Changing a minibinder against a bacterial cyclic nucleotide-binding domain

The target was a cyclic nucleotide-binding domain-containing protein from a Chloroflexota bacterium. Its site consisted of strands and adjoining loops, offering exposed backbone amid polar and greasy side chains.

Target sequence: MASKQILKECHLFDGLNGAALDRIADLAQTKEYDAGATIFSEGSPADDLFIVASGRVALQMQLRTALPQSSKRVTVDVVGPHDVFGWSAAIEHREHSLAAVCLEPVGALAIGGPKLRSLLKADQQIGYEVLSGLIKVVASRLDETRHVLISERMVSV

The starting binder, 65 residues in four helices: SSEKNKQQLYEAGANFIYNGDESQKELLENVAKKSKDPEYKKAAKEVLSQSKEEILKKADEFLGQ

A model of the two together, with the target as the first chain:
Amino acid sequence: MASKQILKECHLFDGLNGAALDRIADLAQTKEYDAGATIFSEGSPADDLFIVASGRVALQMQLRTALPQSSKRVTVDVVGPHDVFGWSAAIEHREHSLAAVCLEPVGALAIGGPKLRSLLKADQQIGYEVLSGLIKVVASRLDETRHVLISERMVSV
Amino acid sequence: SSEKNKQQLYEAGANFIYNGDESQKELLENVAKKSKDPEYKKAAKEVLSQSKEEILKKADEFLGQ
Repeated sequence: MASKQILKECHLFDGLNGAALDRIADLAQTKEYDAGATIFSEGSPADDLFIVASGRVALQMQLRTALPQSSKRVTVDVVGPHDVFGWSAAIEHREHSLAAVCLEPVGALAIGGPKLRSLLKADQQIGYEVLSGLIKVVASRLDETRHVLISERMVSV
Repeated sequence: SSEKNKQQLYEAGANFIYNGDESQKELLENVAKKSKDPEYKKAAKEVLSQSKEEILKKADEFLGQ
């Protein structure tokens, strides 16, 4: 019940009716994280897709530069309630392209990649709607990442 | 681990100092106030009490390990 309400407000699932949301909700597990916890690391296996229920999560990547003083870590987005992250889990044999770090105590729903992929494959209508929603989320995240990287290069000008 | 936690906190401090990333200052403050792990909480308070020079020095020491 609470999981379905969180999923209902998640834009990834905008195209799904109530019965389809129930099937997604059946795959979800509630997770709790302390402030400062790392939910997953950049490059780790993409086992779960996440939806934020409460709190905020910073999504970060390592910028690799020739400069010796540091590998620069950049926050490319901050996600909050009803936002999806970790969507690489929807793709078999993928790794997370970002790290996810809790800015404060976080509640989240975790959906296992294998069961999600099986559901999307087995029900083509659900598969189409979820993948269509995912493309929009990925496009938005790409825009934010690109903006952050352009801003980093423009700071010294 | 305790060392990995300290490393994360010093790196957050360095990120705020070098990049102006306010989310990383918020992370330090929230760990100090809200973490359920007393040692993590204490470590965050220690980072917040240090000078910019000390934070950067200790962050660099973790990179050299």

The target's strands contributed Gln60, Arg73 to Thr75, Val78 and Val101, and its loops Asp34 to Gly36, Arg56, Pro68 to Ser71 and Leu103 to Pro105. Every structure and verdict on binding here came from computation, with nothing measured. Each candidate was made from, and compared with, the template: the best design so far, initially the starting one. Below, residues belong to the binder unless assigned to the target.

1. A12F and N30Q came together. Ala12, in helix 1, grazed target Arg73; Asn30, in helix 2, hydrogen-bonded to the backbone of target Leu103 and lay against that residue and its neighbor Glu104. Computed binding went down sharply. No reliable complex emerged, and either enlargement could have been responsible.

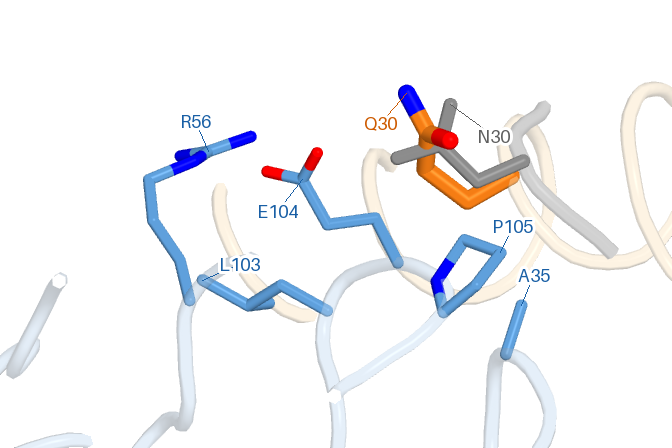
N30Q near target Leu103 and Glu104, with the old side chain gray, the new one orange and target residues blue. In every panel, a dashed line is a polar contact in that particular model; only those that persist from model to model count as bonds in the text.

2. V31M was paired with D60V. Val31, in helix 2, rested on target Ala35, while Asp60, in helix 4, brushed target Gln69. The candidate was expected to be a much weaker binder. Its placement was uncertain; methionine may have been too long for the spot, but the two changes could not be separated.

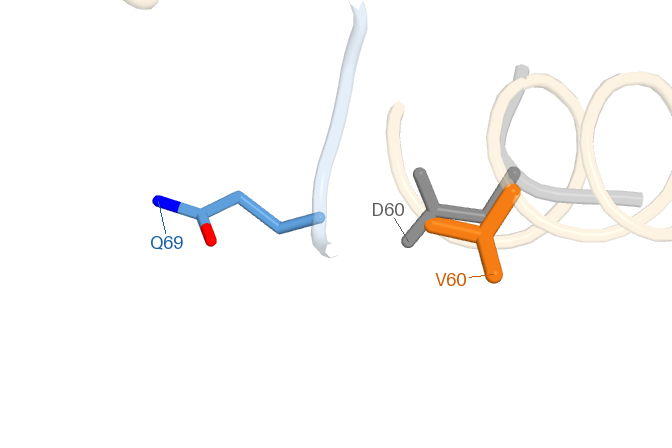
D60V near target Gln69, with the variant laid onto the template's pose.

3. K41R exchanged positive side chains in helix 3, where Lys41 had no lasting contact with the target. It was predicted to be harmless, though no improvement, and was not kept. Arginine also stayed clear of the interface, which probably explained the indifference.

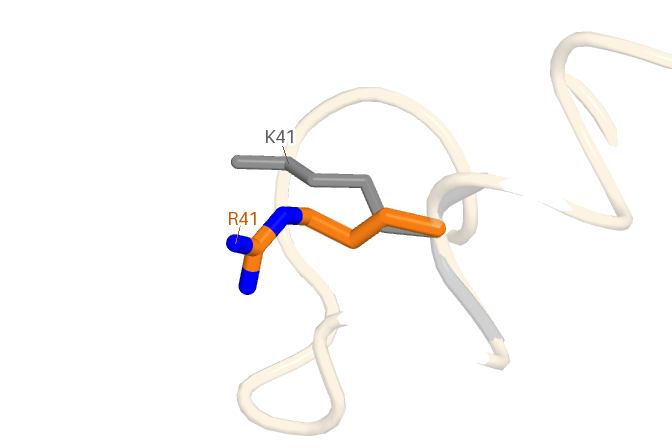
K41R, with no target residue close enough to be drawn.

4. A12I put a branched side chain where alanine had just reached target Arg73. This was predicted to be very harmful. The binder no longer docked convincingly, suggesting that Ala12 mattered for its smallness, perhaps letting helix 1 sit close to the target or to the other helices.

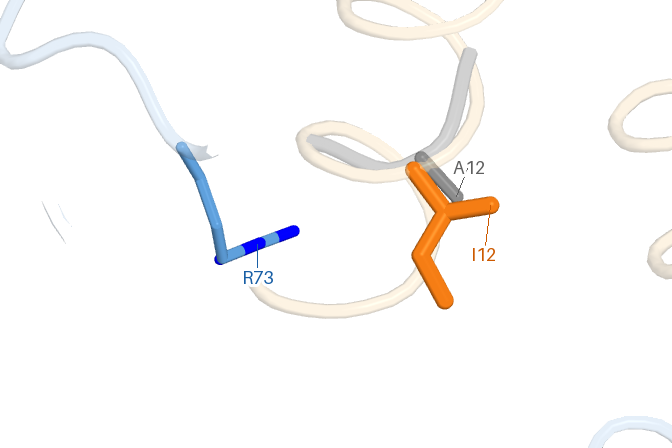
A12I near target Arg73, with the variant laid onto the template's pose.

5. D21S and E26I removed two acids. Asp21, in the loop before helix 2, hydrogen-bonded to target Thr75, and Glu26, within that helix, formed a salt bridge with target Arg56. Computed binding fell steeply. Ser21 made no steady contact, and Ile26 only skimmed target Arg56 and Leu103. Gln24 also lost its bond to target Gln60, and Leu27 its contact with target Leu103, so helix 2 may have loosened more widely.

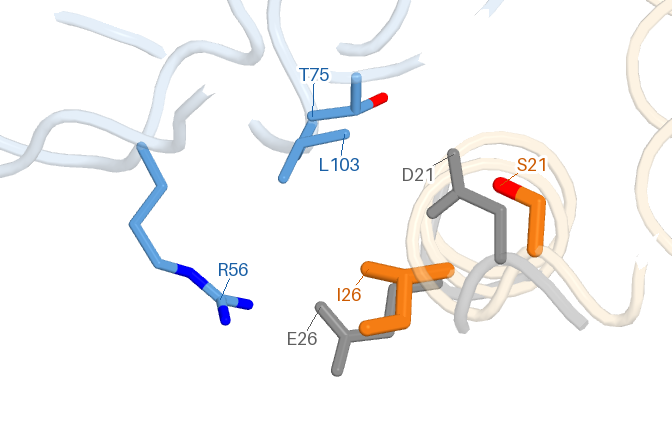
E26I and D21S with target Arg56, Thr75 and Leu103.

6. L27A shortened the helix 2 leucine that lay across target Gly36 and Leu103. A far weaker binder was expected. No trustworthy arrangement was found, probably because a methyl group could not cover the greasy patch that leucine had buried.

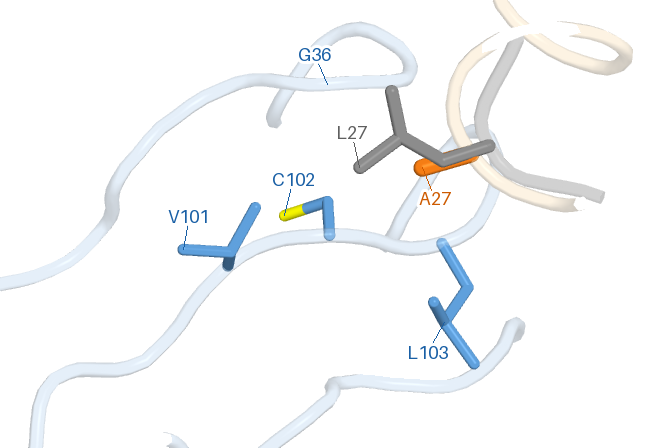
L27A beside target Gly36, Val101 and Leu103.

7. Y40L replaced the helix 3 tyrosine that leaned on target Gly36 and hydrogen-bonded to its backbone. Computed binding went down. Leu40 made only glancing contact with target Ala35. With less reach and no hydroxyl, it apparently could not stand in for tyrosine in this template.

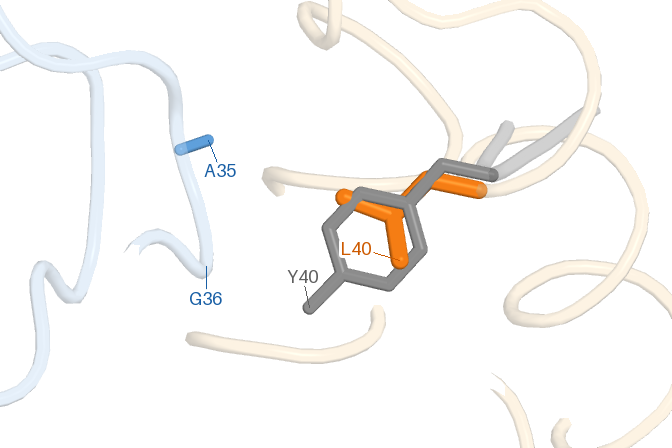
Y40L beside target Ala35 and Gly36.

8. N15H altered a helix 1 residue that hydrogen-bonded to the backbone of target Arg73. The change was predicted to be harmful. His15 still touched that arginine but lost the bond, perhaps because its ring was too bulky to present a polar atom correctly to the strand.

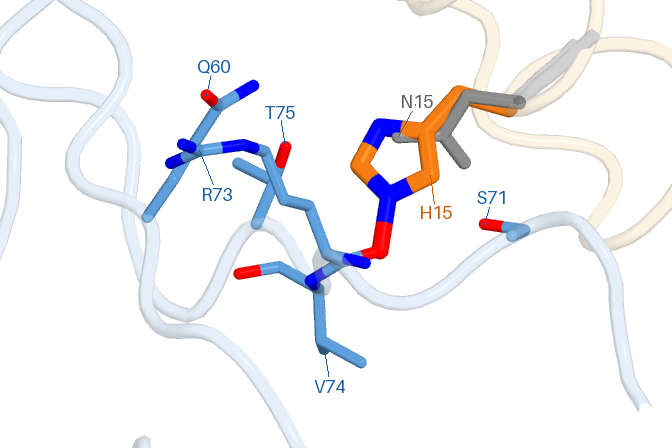
N15H with target Ser71, Arg73 and Thr75.

9. D21K reversed the charge of the aspartate bonded to target Thr75, and S23N enlarged the helix 2 serine touching target Leu103. This candidate was expected to bind much more weakly. The complex could not be modelled with confidence. Lysine's side chain cannot accept a hydrogen bond as aspartate's can, but Asn23 may have contributed too.

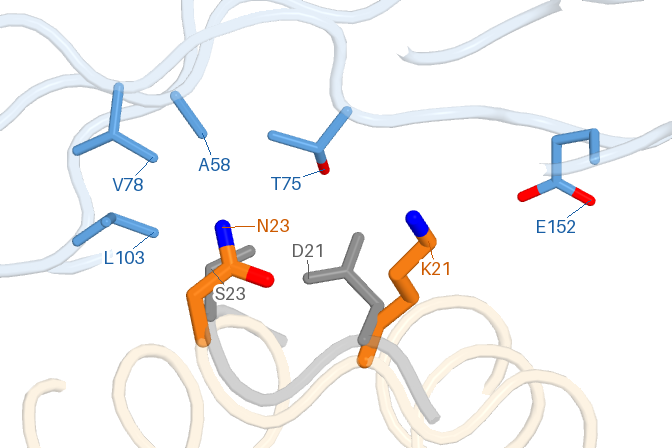
S23N and D21K near target Thr75, Val78 and Leu103, with the variant laid onto the template's pose.

10. Q24K placed a positive charge in helix 2, where glutamine hydrogen-bonded to target Gln60. Computed binding dropped a long way. Lys24 bonded to the backbone of target Arg73 instead, and Lys34 gained a salt bridge with target Glu104. These apparently did not make up for losing the neutral amide pairing and bringing a charge near an arginine.

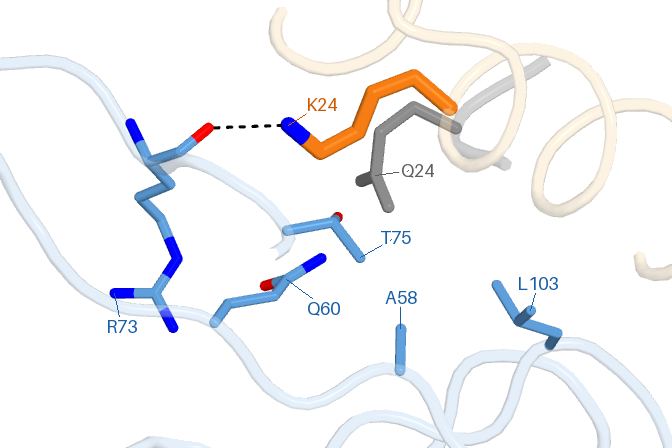
Q24K with target Gln60, Arg73 and Thr75.

11. N15T and N30Q changed the asparagines that bonded to the target backbone at Arg73 and Leu103, respectively. Together they were predicted to be strongly harmful. Thr15 switched to target Ser71, while Gln30 stayed against target Leu103 and Glu104 without the hydrogen bond. Losing both backbone anchors was the likely cost, though neither change was tried alone.

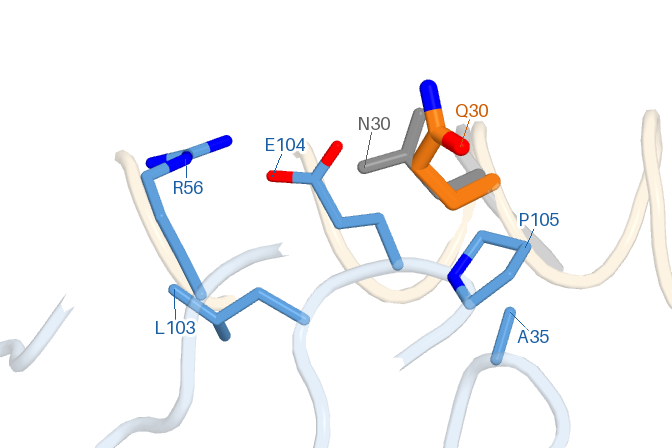
N30Q with target Leu103, Glu104 and Pro105.

12. L27I came with Y40N. Both original residues touched target Gly36, with the leucine also meeting target Leu103 and the tyrosine supplying a backbone hydrogen bond. Computed binding was about level, and the template stayed. Ile27 lay against target Val101 and Leu103, while Asn40 scarcely reached target Asp34. Asp21 and Ser23 drew against target Thr75, but Ser23 left target Leu103 and Gln24 lost its bond to target Gln60. Gains may have offset losses, making Tyr40 dispensable in this arrangement.

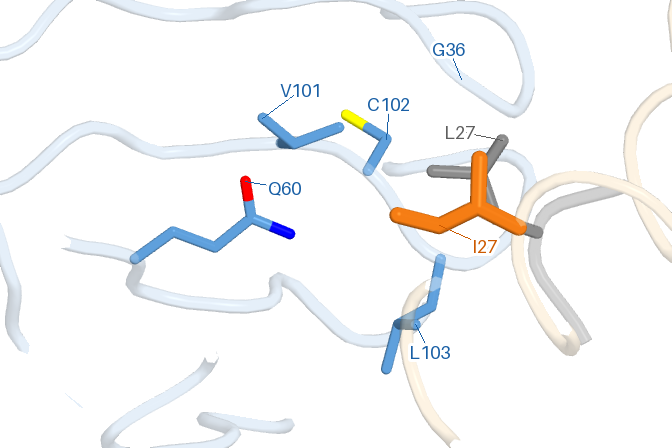
L27I with target Gly36, Val101 and Leu103.

13. L27F put an aromatic ring in place of the leucine between target Gly36 and Leu103. The expectation was a much weaker binder. No dependable docking resulted. Taken with the alanine and isoleucine candidates, this suggested a space suited to a medium aliphatic side chain.

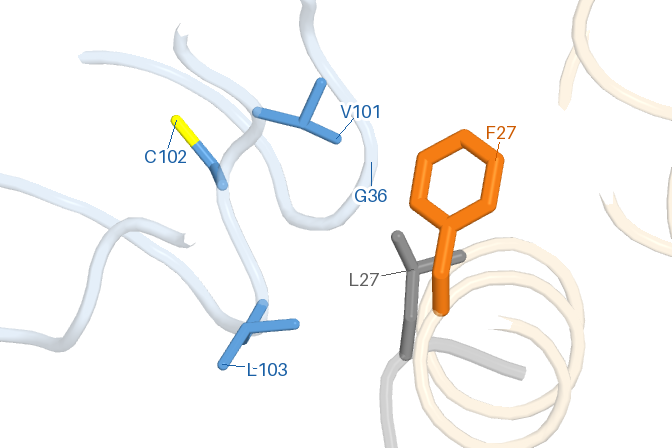
L27F beside target Gly36, Val101 and Leu103.

14. A12L and N15F added hydrophobic bulk to helix 1, where Ala12 lightly touched target Arg73 and Asn15 bonded to its backbone. Computed binding went far down. The binder's position was left unresolved. Crowding along the target strand was plausible, but could not be pinned on either change.

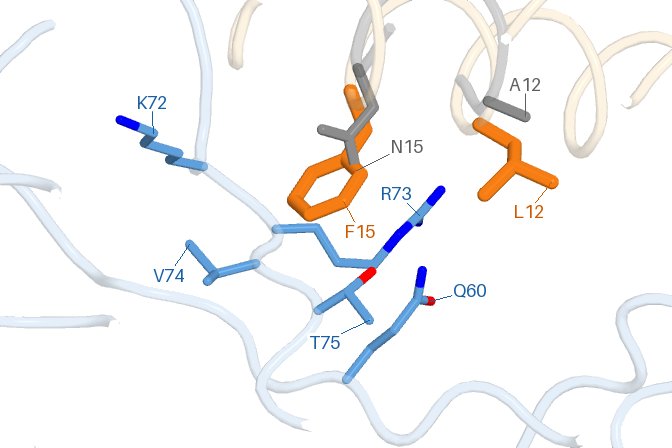
N15F and A12L near target Arg73 and Val74, with the variant laid onto the template's pose.

15. V31M was combined with K34S in helix 2, where the valine met target Ala35 and the lysine lay along target Pro105. The pair was predicted to be highly harmful. No credible complex formed in the model. Both candidates carrying Met31 had now fared badly, which cast suspicion on it without isolating it.

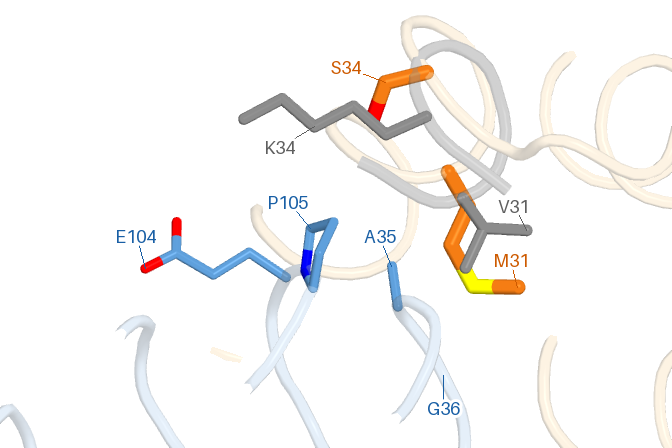
V31M and K34S with target Ala35, Glu104 and Pro105.

16. L28I swapped leucine for its isomer at a helix 2 position with no persistent target contact. Computed binding went up, and this candidate became the template. Ile28 made no steady contact either, so the interface did not explain the gain; an adjustment within the binder's own fold was one possibility.

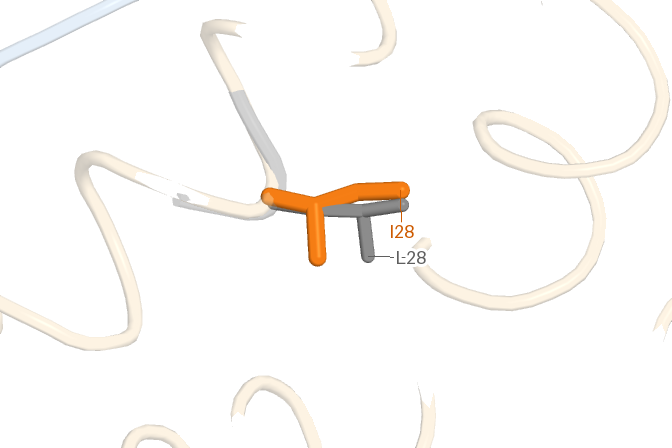
L28I, with no target residue near enough to be drawn.

17. N15F, on its own, replaced the asparagine bonded to the backbone of target Arg73. The candidate was expected to be a far weaker binder than the template. It found no well-defined position. Phenylalanine is large and its side chain offers no hydrogen bond, so it probably extended the difficulty seen with histidine.

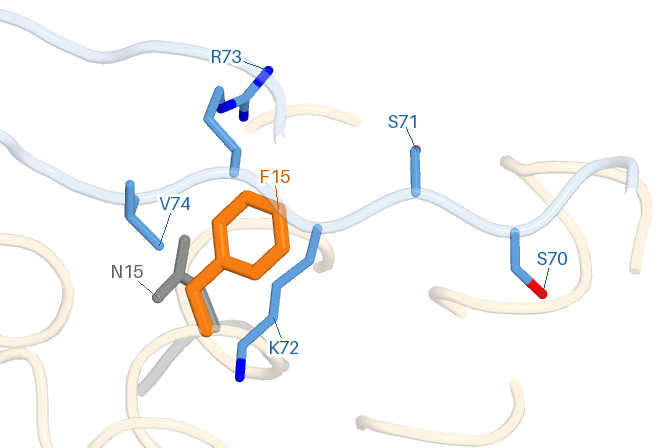
N15F with target Ser71, Arg73 and Val74.

18. V31I added one carbon to the valine resting on target Ala35. Computed binding went down heavily. Ile31 reached target Gly36 as well, but Leu27 lost contact with that glycine and Tyr40 lost its bond to it. New contacts, from Gln24 to target Thr75 and Leu27 to target Val101, did not compensate. The extra carbon seemed to displace its neighbors from a closely fitted loop.

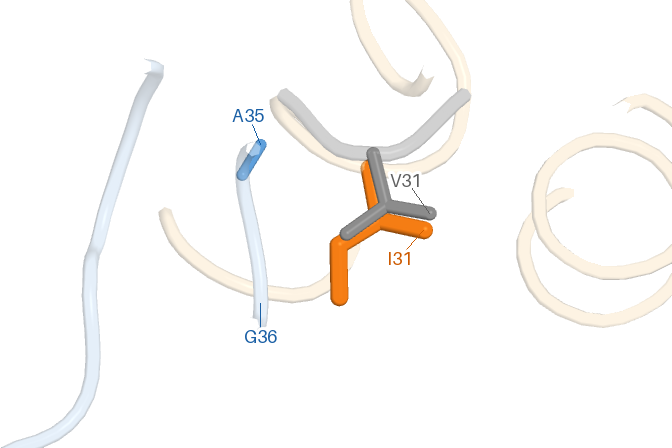
V31I beside target Ala35 and Gly36.

19. N15S was joined by S23P. Asn15 bonded to the backbone of target Arg73; in this template, Ser23 hydrogen-bonded to target Thr75 and touched target Leu103. The pair was predicted to be helpful and was carried forward. Ser15 kept the backbone bond, and Pro23 nestled against target Thr75, Val78 and Leu103. Elsewhere, Ala14 met target Ser70, Asn19 met target Val74, and Asp21 bonded to the backbone of target Thr75. Leu27 left target Gly36, and Glu26 moved away from like-charged target Glu104. Serine may have allowed a closer approach, while proline, well suited to the start of a helix, covered greasy surface. Neither could be credited alone.

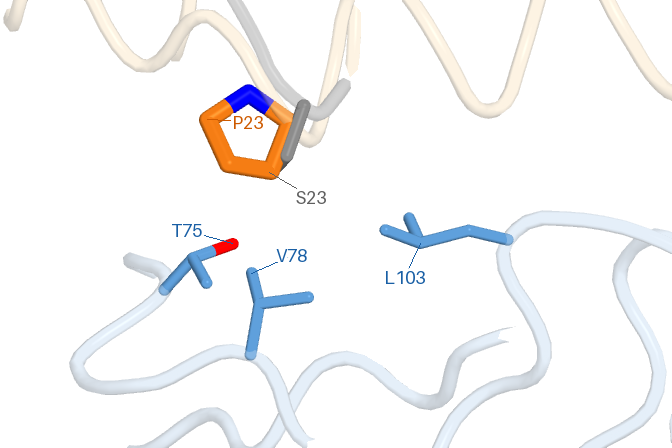
S23P with target Thr75, Val78 and Leu103.

Candidate 19, carrying N15S, S23P and L28I, was the best overall. Its modelled interface was confident, and it was expected to be a stronger binder than the starting design.

Final sequence: SSEKNKQQLYEAGASFIYNGDEPQKELIENVAKKSKDPEYKKAAKEVLSQSKEEILKKADEFLGQ

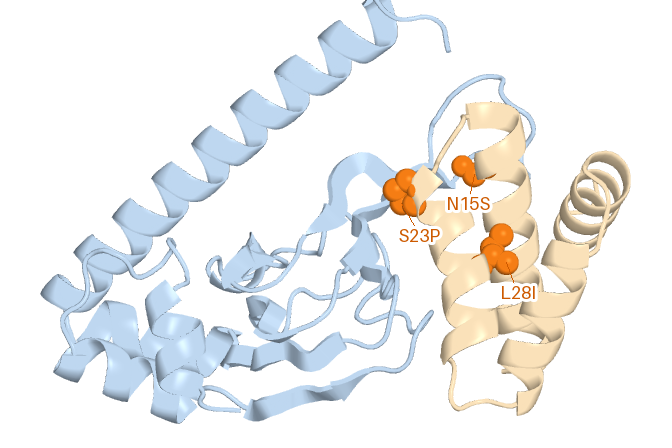
The final complex, with the target pale blue, the binder pale orange and side chains differing from the start as orange spheres.

Along the target's Arg73 to Thr75 strand, the predictions favored compact residues: alanine at binder position 12, and serine or asparagine bonding to the backbone from 15. Glutamine at 24 paired with target Gln60. Over the greasy patch around target Leu103, they favored a leucine-sized aliphatic side chain at 27 and, in company with Ser15, proline at 23. The target's Ala35 and Gly36 loop was best met by valine at 31 and tyrosine at 40, although the tyrosine could be spared alongside L27I. Behind the interface, isoleucine was preferred at 28.

The favored designs also kept Asp21 for target Thr75, Glu26 for target Arg56 and Asn30 for the backbone of target Leu103, though these were only ever changed in pairs. The predictions argued against bulk at 12 and 31, rings at 15 and 27, alanine at 27 and lysine at 24. This site appeared to want closely sized side chains that preserved hydrogen bonds to its exposed backbone.